# Minibinder variants against a Flavihumibacter PepSY-like protein

The target was the beta-lactamase-inhibitor-like PepSY-like domain-containing protein from Flavihumibacter.

Target sequence: MKKIFVIAAATFISLASFANVDPITGKVLESFRTEFAEAKNVQWKSLDDAGLFQATFNYRNTELSAFYNAEGDLVATARYISKDNLPIMVAKEISNRYPDHIVRSVIEHISNGSTTYHVTLYGEKSSLIVSASPSGELSVFKKVKNRL

Starting binder sequence: NNGLSGGEQADMRRDIRAVMKDLKKDLEKALHAYNEAEEAADKDQKLIDRLKMIWITIIFAYTYLESQL

All structures and effects on binding came from a structure prediction model and are presumably fair estimates, but none was measured.

## Round 1: I to Y at position 56

In the binder's second helix, I56 lay against target A78, Y80 and I107. Replacing it with tyrosine gave a poorer predicted binder, and the starting design was kept. The variant could not be placed reliably on the target, so its contacts were unknown. The large ring may have fitted badly where a compact aliphatic side chain had sat.

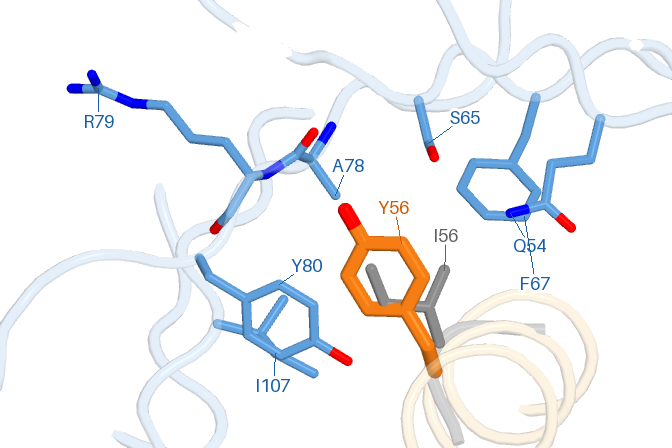
I to Y at position 56, with the old side chain gray, the new one orange and target residues, including A78, Y80 and I107, blue. In every panel, a dashed line is a polar contact in that particular model; the discussion ignores those that don't recur across predictions.

## Round 2: W to I at position 55

Binder W55, which touched target T120 and I129, became isoleucine. Predicted affinity fell, and W55 stayed. The binder adopted a different pose, with I55 against target A50, suggesting that this version of the design relied on the bulky indole to hold its orientation.

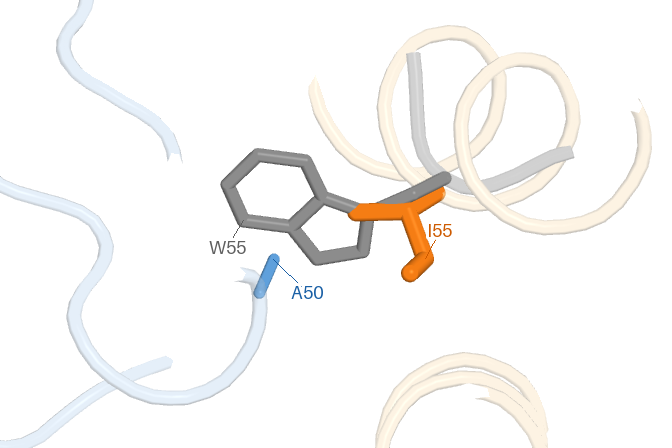
W to I at position 55 near target A50, with the old binder superimposed on the new pose.

## Round 3: I to Y at position 54

Tyrosine replaced binder I54, a second-helix residue with no consistent target contact. Predicted affinity rose sharply, and the variant became the best design so far. Y54 also lacked a lasting partner on the target, so the contacts did not explain the gain.

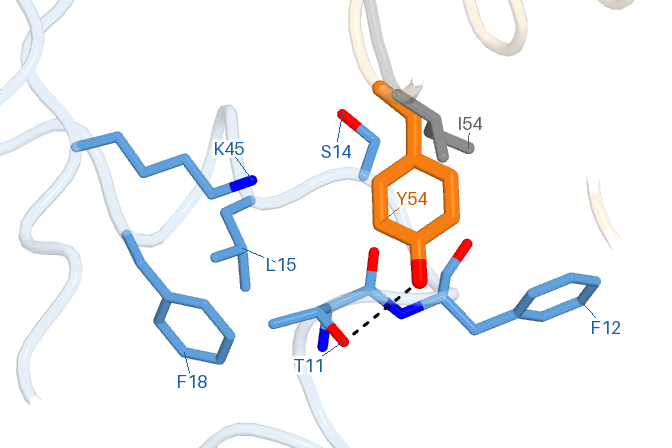
I to Y at position 54, shown with target residues including F12, L15, F18 and K45.

## Round 4: K to D at position 24 and F to V at position 60

In the binder's first helix, K24 touched target F141 and K142 and hydrogen bonded to the F141 backbone. In the second, F60 rested on target L52, F67, V75, A76 and H109. Changing them to aspartate and valine was predicted to stabilize the complex, and both substitutions were carried forward.

D24 formed a salt bridge with target K142, replacing neighboring like charges with opposite ones. The smaller V60 retained target F67 and H109, while binder I56 gained contact with F67 and binder T63 with target H109 and F141. Charge pairing, closer seating of the second helix or both may have helped, but neither substitution was tested alone.

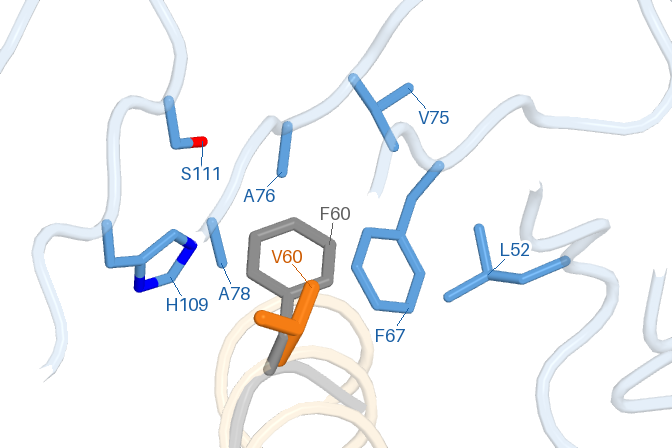
F to V at position 60 among target residues including L52, F67, V75 and H109.

## Round 5: T to F at position 57 and V to F at position 60

Binder T57 touched target L47 and hydrogen bonded to target Q54, while binder V60 met target F67 and H109. With phenylalanine at both positions, predicted affinity decreased, and the pair was dropped.

F57 spread across target residues including K45, L47, L52 and F67 but lacked the hydrogen bond, and F60 reached target L52, F67, V75 and A76. The pose shifted. Despite some new contacts elsewhere, binder I56 lost target F67 and R79, and binder T63 lost target H109. Together, the rings may have pushed the helix out of a better fit.

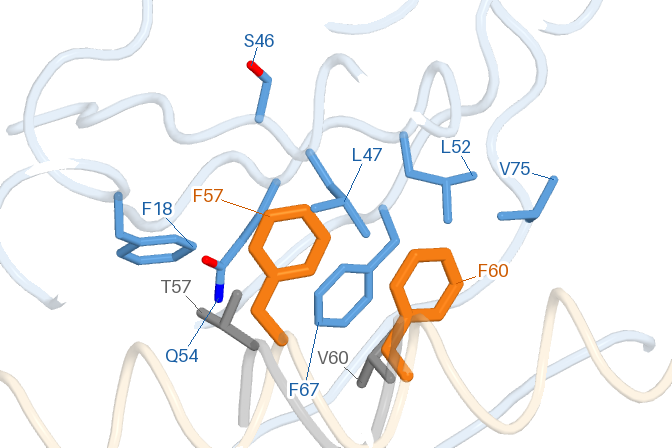
T to F at position 57 and V to F at position 60, with target residues including L47, L52, Q54 and F67.

## Round 6: Y to D at position 34 and E to D at position 39

Aspartate replaced two residues in the binder's first helix: Y34, which leaned on target R104, and E39, which formed a salt bridge with R104 and touched target Y122. The result was a far poorer predicted binder and was not kept.

In a shifted pose, D34 touched Y122, D39 had no regular partner, and binder W55 lost target T120. Aspartate was probably too short to engage R104 from these positions despite its complementary charge, although the loss could not be assigned to either substitution.

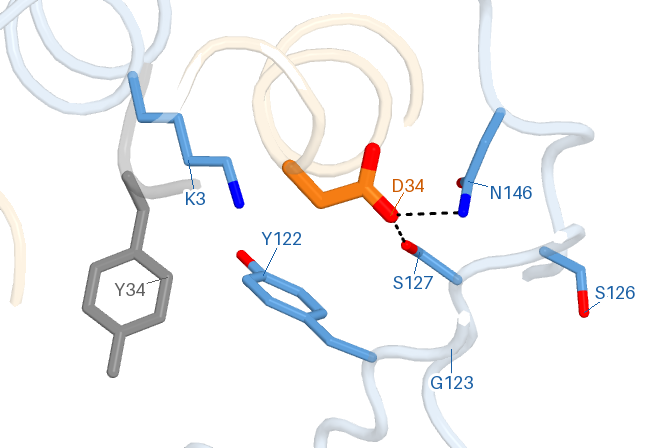
Y to D at position 34 near target Y122, S127 and N146, with the old binder superimposed on the new pose.

## Round 7: D to Q at position 22

Binder D22, a first-helix residue without a persistent target contact, became glutamine. Predicted affinity was essentially unchanged, so D22 remained. Q22 likewise stayed clear of the interface, which probably made the loss of charge unimportant.

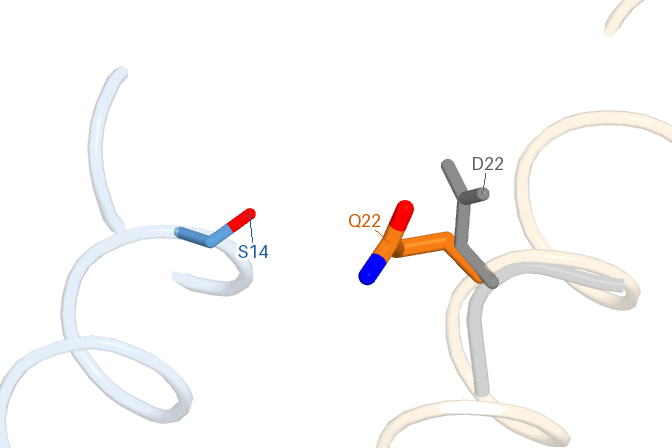
D to Q at position 22, shown with target S14.

## Round 8: D to A at position 15

Earlier in the same helix, alanine replaced D15, which also had no regular partner on the target. The variant was neither a better nor a poorer predicted binder and was set aside. Alanine generally favors helices, but it added no lasting contact here.

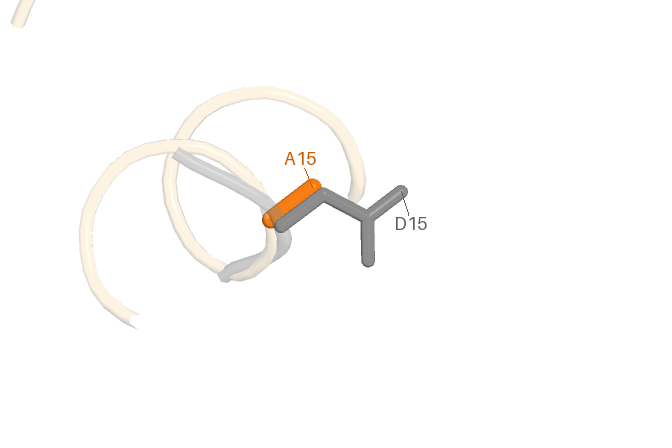
D to A at position 15, with no target residue near enough to be drawn.

## Round 9: E to Y at position 39

Binder E39, which paired with the charge of target R104 and touched target Y122, was changed to tyrosine. Predicted affinity held about level, and E39 was retained. Y39 lay against both residues and hydrogen bonded to R104. Taken with round 6, this suggested that reaching them mattered more than carrying a negative charge.

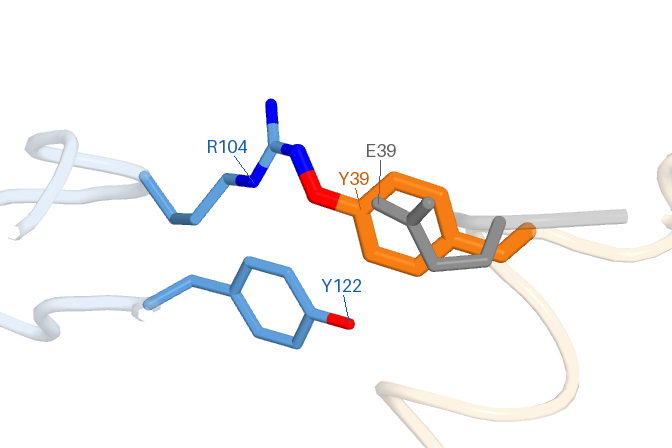
E to Y at position 39 beside target R104 and Y122.

## Round 10: H to Y at position 32

In the binder's first helix, H32 sat against target V144 and R147. Tyrosine was predicted neither to stabilize nor to destabilize the complex appreciably, and it was not adopted. Y32 kept both contacts and added a hydrogen bond to the backbone of target K145, while binder T57 settled against target Q54. The new bond may merely have replaced one to water.

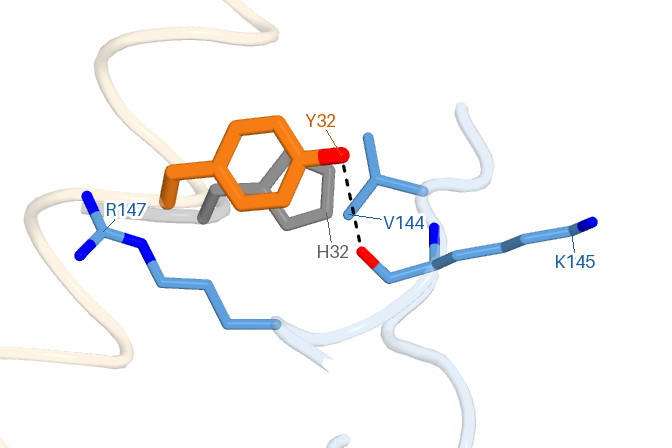
H to Y at position 32 with target V144, K145 and R147.

## Round 11: N to Y at position 35 and K to S at position 52

Binder N35 touched target Y122 and hydrogen bonded to target S127 and N146. Binder K52 lay against target Y80 and bonded to it through its own backbone. Substituting tyrosine and serine was predicted to destabilize the complex, and neither was carried forward.

Y35 touched Y122 and N146 without the hydrogen bonds, whereas S52 preserved both interactions with Y80. Nearby contacts rearranged, with the salt bridge to target R104 passing from binder E39 to E38. Loss of the asparagine's bonds was a plausible cause, but a cost from serine could not be excluded.

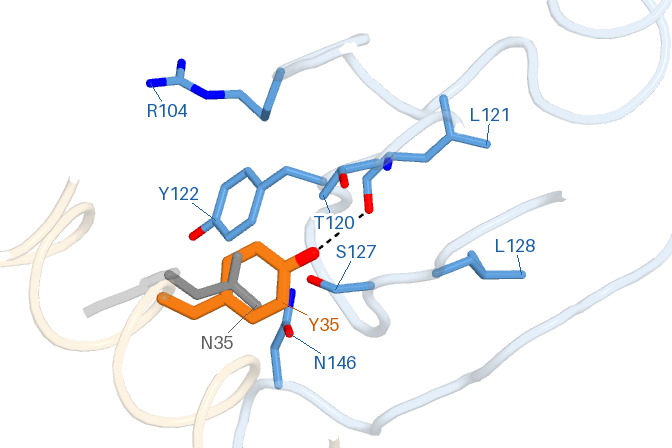
N to Y at position 35 among target residues including R104, Y122, S127 and N146.

## Round 12: W to I at position 55

Isoleucine again replaced W55, now in a binder carrying D24, Y54 and V60, where the tryptophan touched only target T120. Predicted affinity increased, making this the best design so far.

I55 only grazed target Y80, I107 and I129. Binder L31 exchanged target S127 for the more hydrophobic I129, and binder T57 came to rest against target Q54. Removing bulk may have let these residues settle. The contrast with round 2 suggested that the intervening substitutions had made the indole unnecessary for holding the pose.

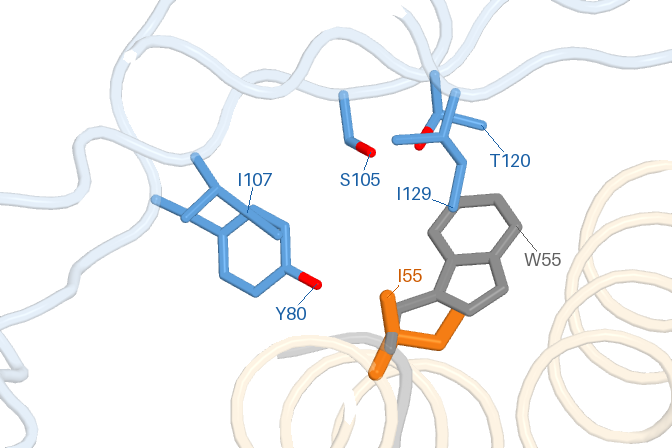
W to I at position 55 with target residues including Y80, I107, T120 and I129.

## Round 13: L to N at position 65

Near the end of the binder's second helix, L65 touched target A50. Asparagine left predicted affinity about where it was, and L65 stayed. N65 hydrogen bonded to the A50 backbone, apparently trading a small hydrophobic contact for a polar one of similar value.

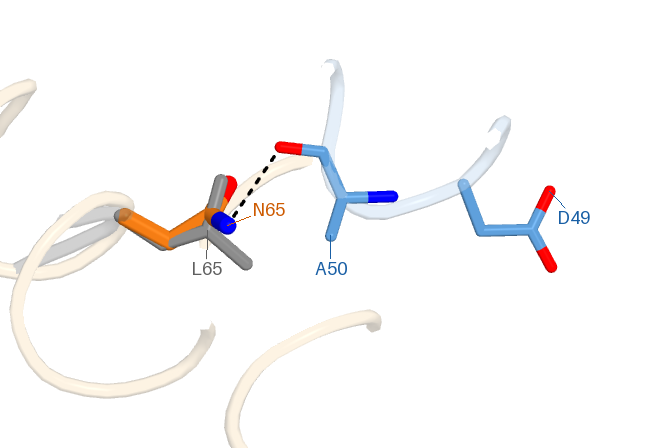
L to N at position 65 beside target D49 and A50.

## Round 14: R to E at position 50

Binder R50, in the second helix, made no sustained contact with the target. When glutamate reversed its charge, predicted affinity fell steeply, and the variant was discarded. E50 had no sustained contact either, yet the binder took up a different pose. Direct contacts did not account for the loss, which may have reflected altered electrostatics within the binder or toward the target.

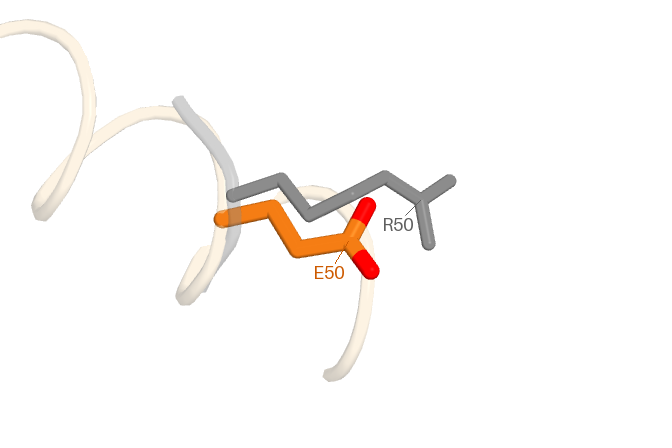
R to E at position 50, with the old binder superimposed on the new pose and no target residue near enough to be drawn.

## Round 15: H to Y at position 32

Tyrosine was tried again in place of H32, which still touched target V144 and R147 in the binder carrying I55. It gave a comparable predicted binder, and histidine was kept. This time Y32 touched only R147, suggesting that the hydrogen bond of round 10 was not a robust feature.

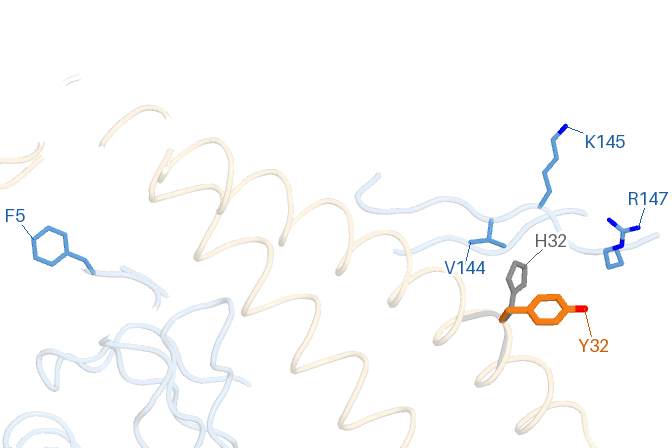
H to Y at position 32 with target F5, V144, K145 and R147.

## Round 16: M to Q at position 53 and Y to K at position 54

Binder M53, which rested on target T56, became glutamine, and binder Y54, still without a consistent partner, became lysine. Predicted affinity hardly moved, and the pair was not adopted.

Q53 hydrogen bonded to target T56 and S65, K54 found no lasting contact, and binder T63 lost target F141. Unless the two substitutions offset each other, the gain in round 3 may have owed more to removing isoleucine than to adding a ring.

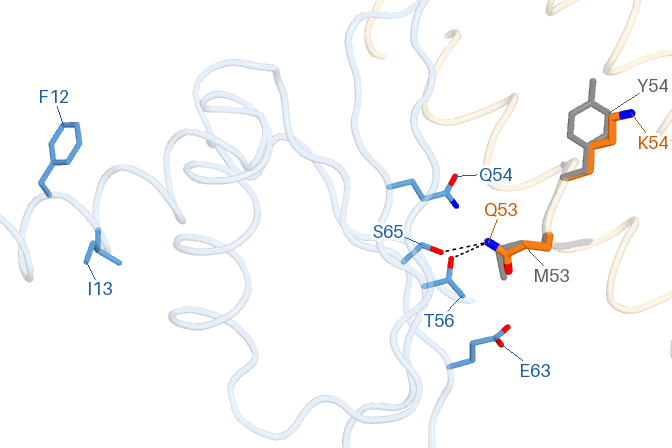
M to Q at position 53 and Y to K at position 54, with target residues including F12, T56, E63 and S65.

## The final design and the target's preferences

The best design overall came from round 12 and was a far better predicted binder than the start, with a confidently modelled interface. It carried K to D at position 24, I to Y at position 54, W to I at position 55 and F to V at position 60.

Final binder sequence: NNGLSGGEQADMRRDIRAVMKDLDKDLEKALHAYNEAEEAADKDQKLIDRLKMYIITIIVAYTYLESQL

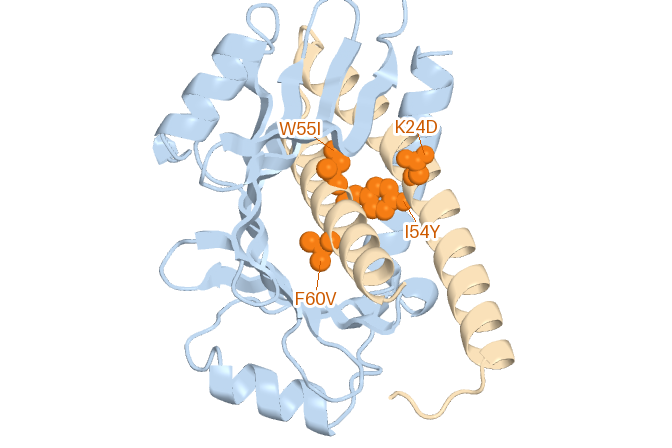
The final complex, with the target pale blue, the binder pale orange and side chains that differ from the start as orange spheres.

The predictions favored compact hydrophobic side chains along the binder's second helix, where I56, I59 and V60 covered target F67, Y80, I107, H109, I129 and F141, and a small polar T57 bonded to target Q54. Isoleucine was preferred at position 55 only once the other substitutions were present.

On the first helix, the favored design placed aliphatic L27 and L31 against target I129, acidic D24 and E28 beside target K142, and N35 within hydrogen-bonding reach of target S127. It engaged target R104 with an aromatic residue at position 34 and a long side chain at 39, where glutamate and tyrosine served about equally.

The predictions disfavored tyrosine at binder position 56, paired phenylalanines at 57 and 60, paired aspartates at 34 and 39, and tyrosine at 35 together with serine at 52. They also weighed heavily against isoleucine at 54 and glutamate at 50, although neither position consistently touched the target.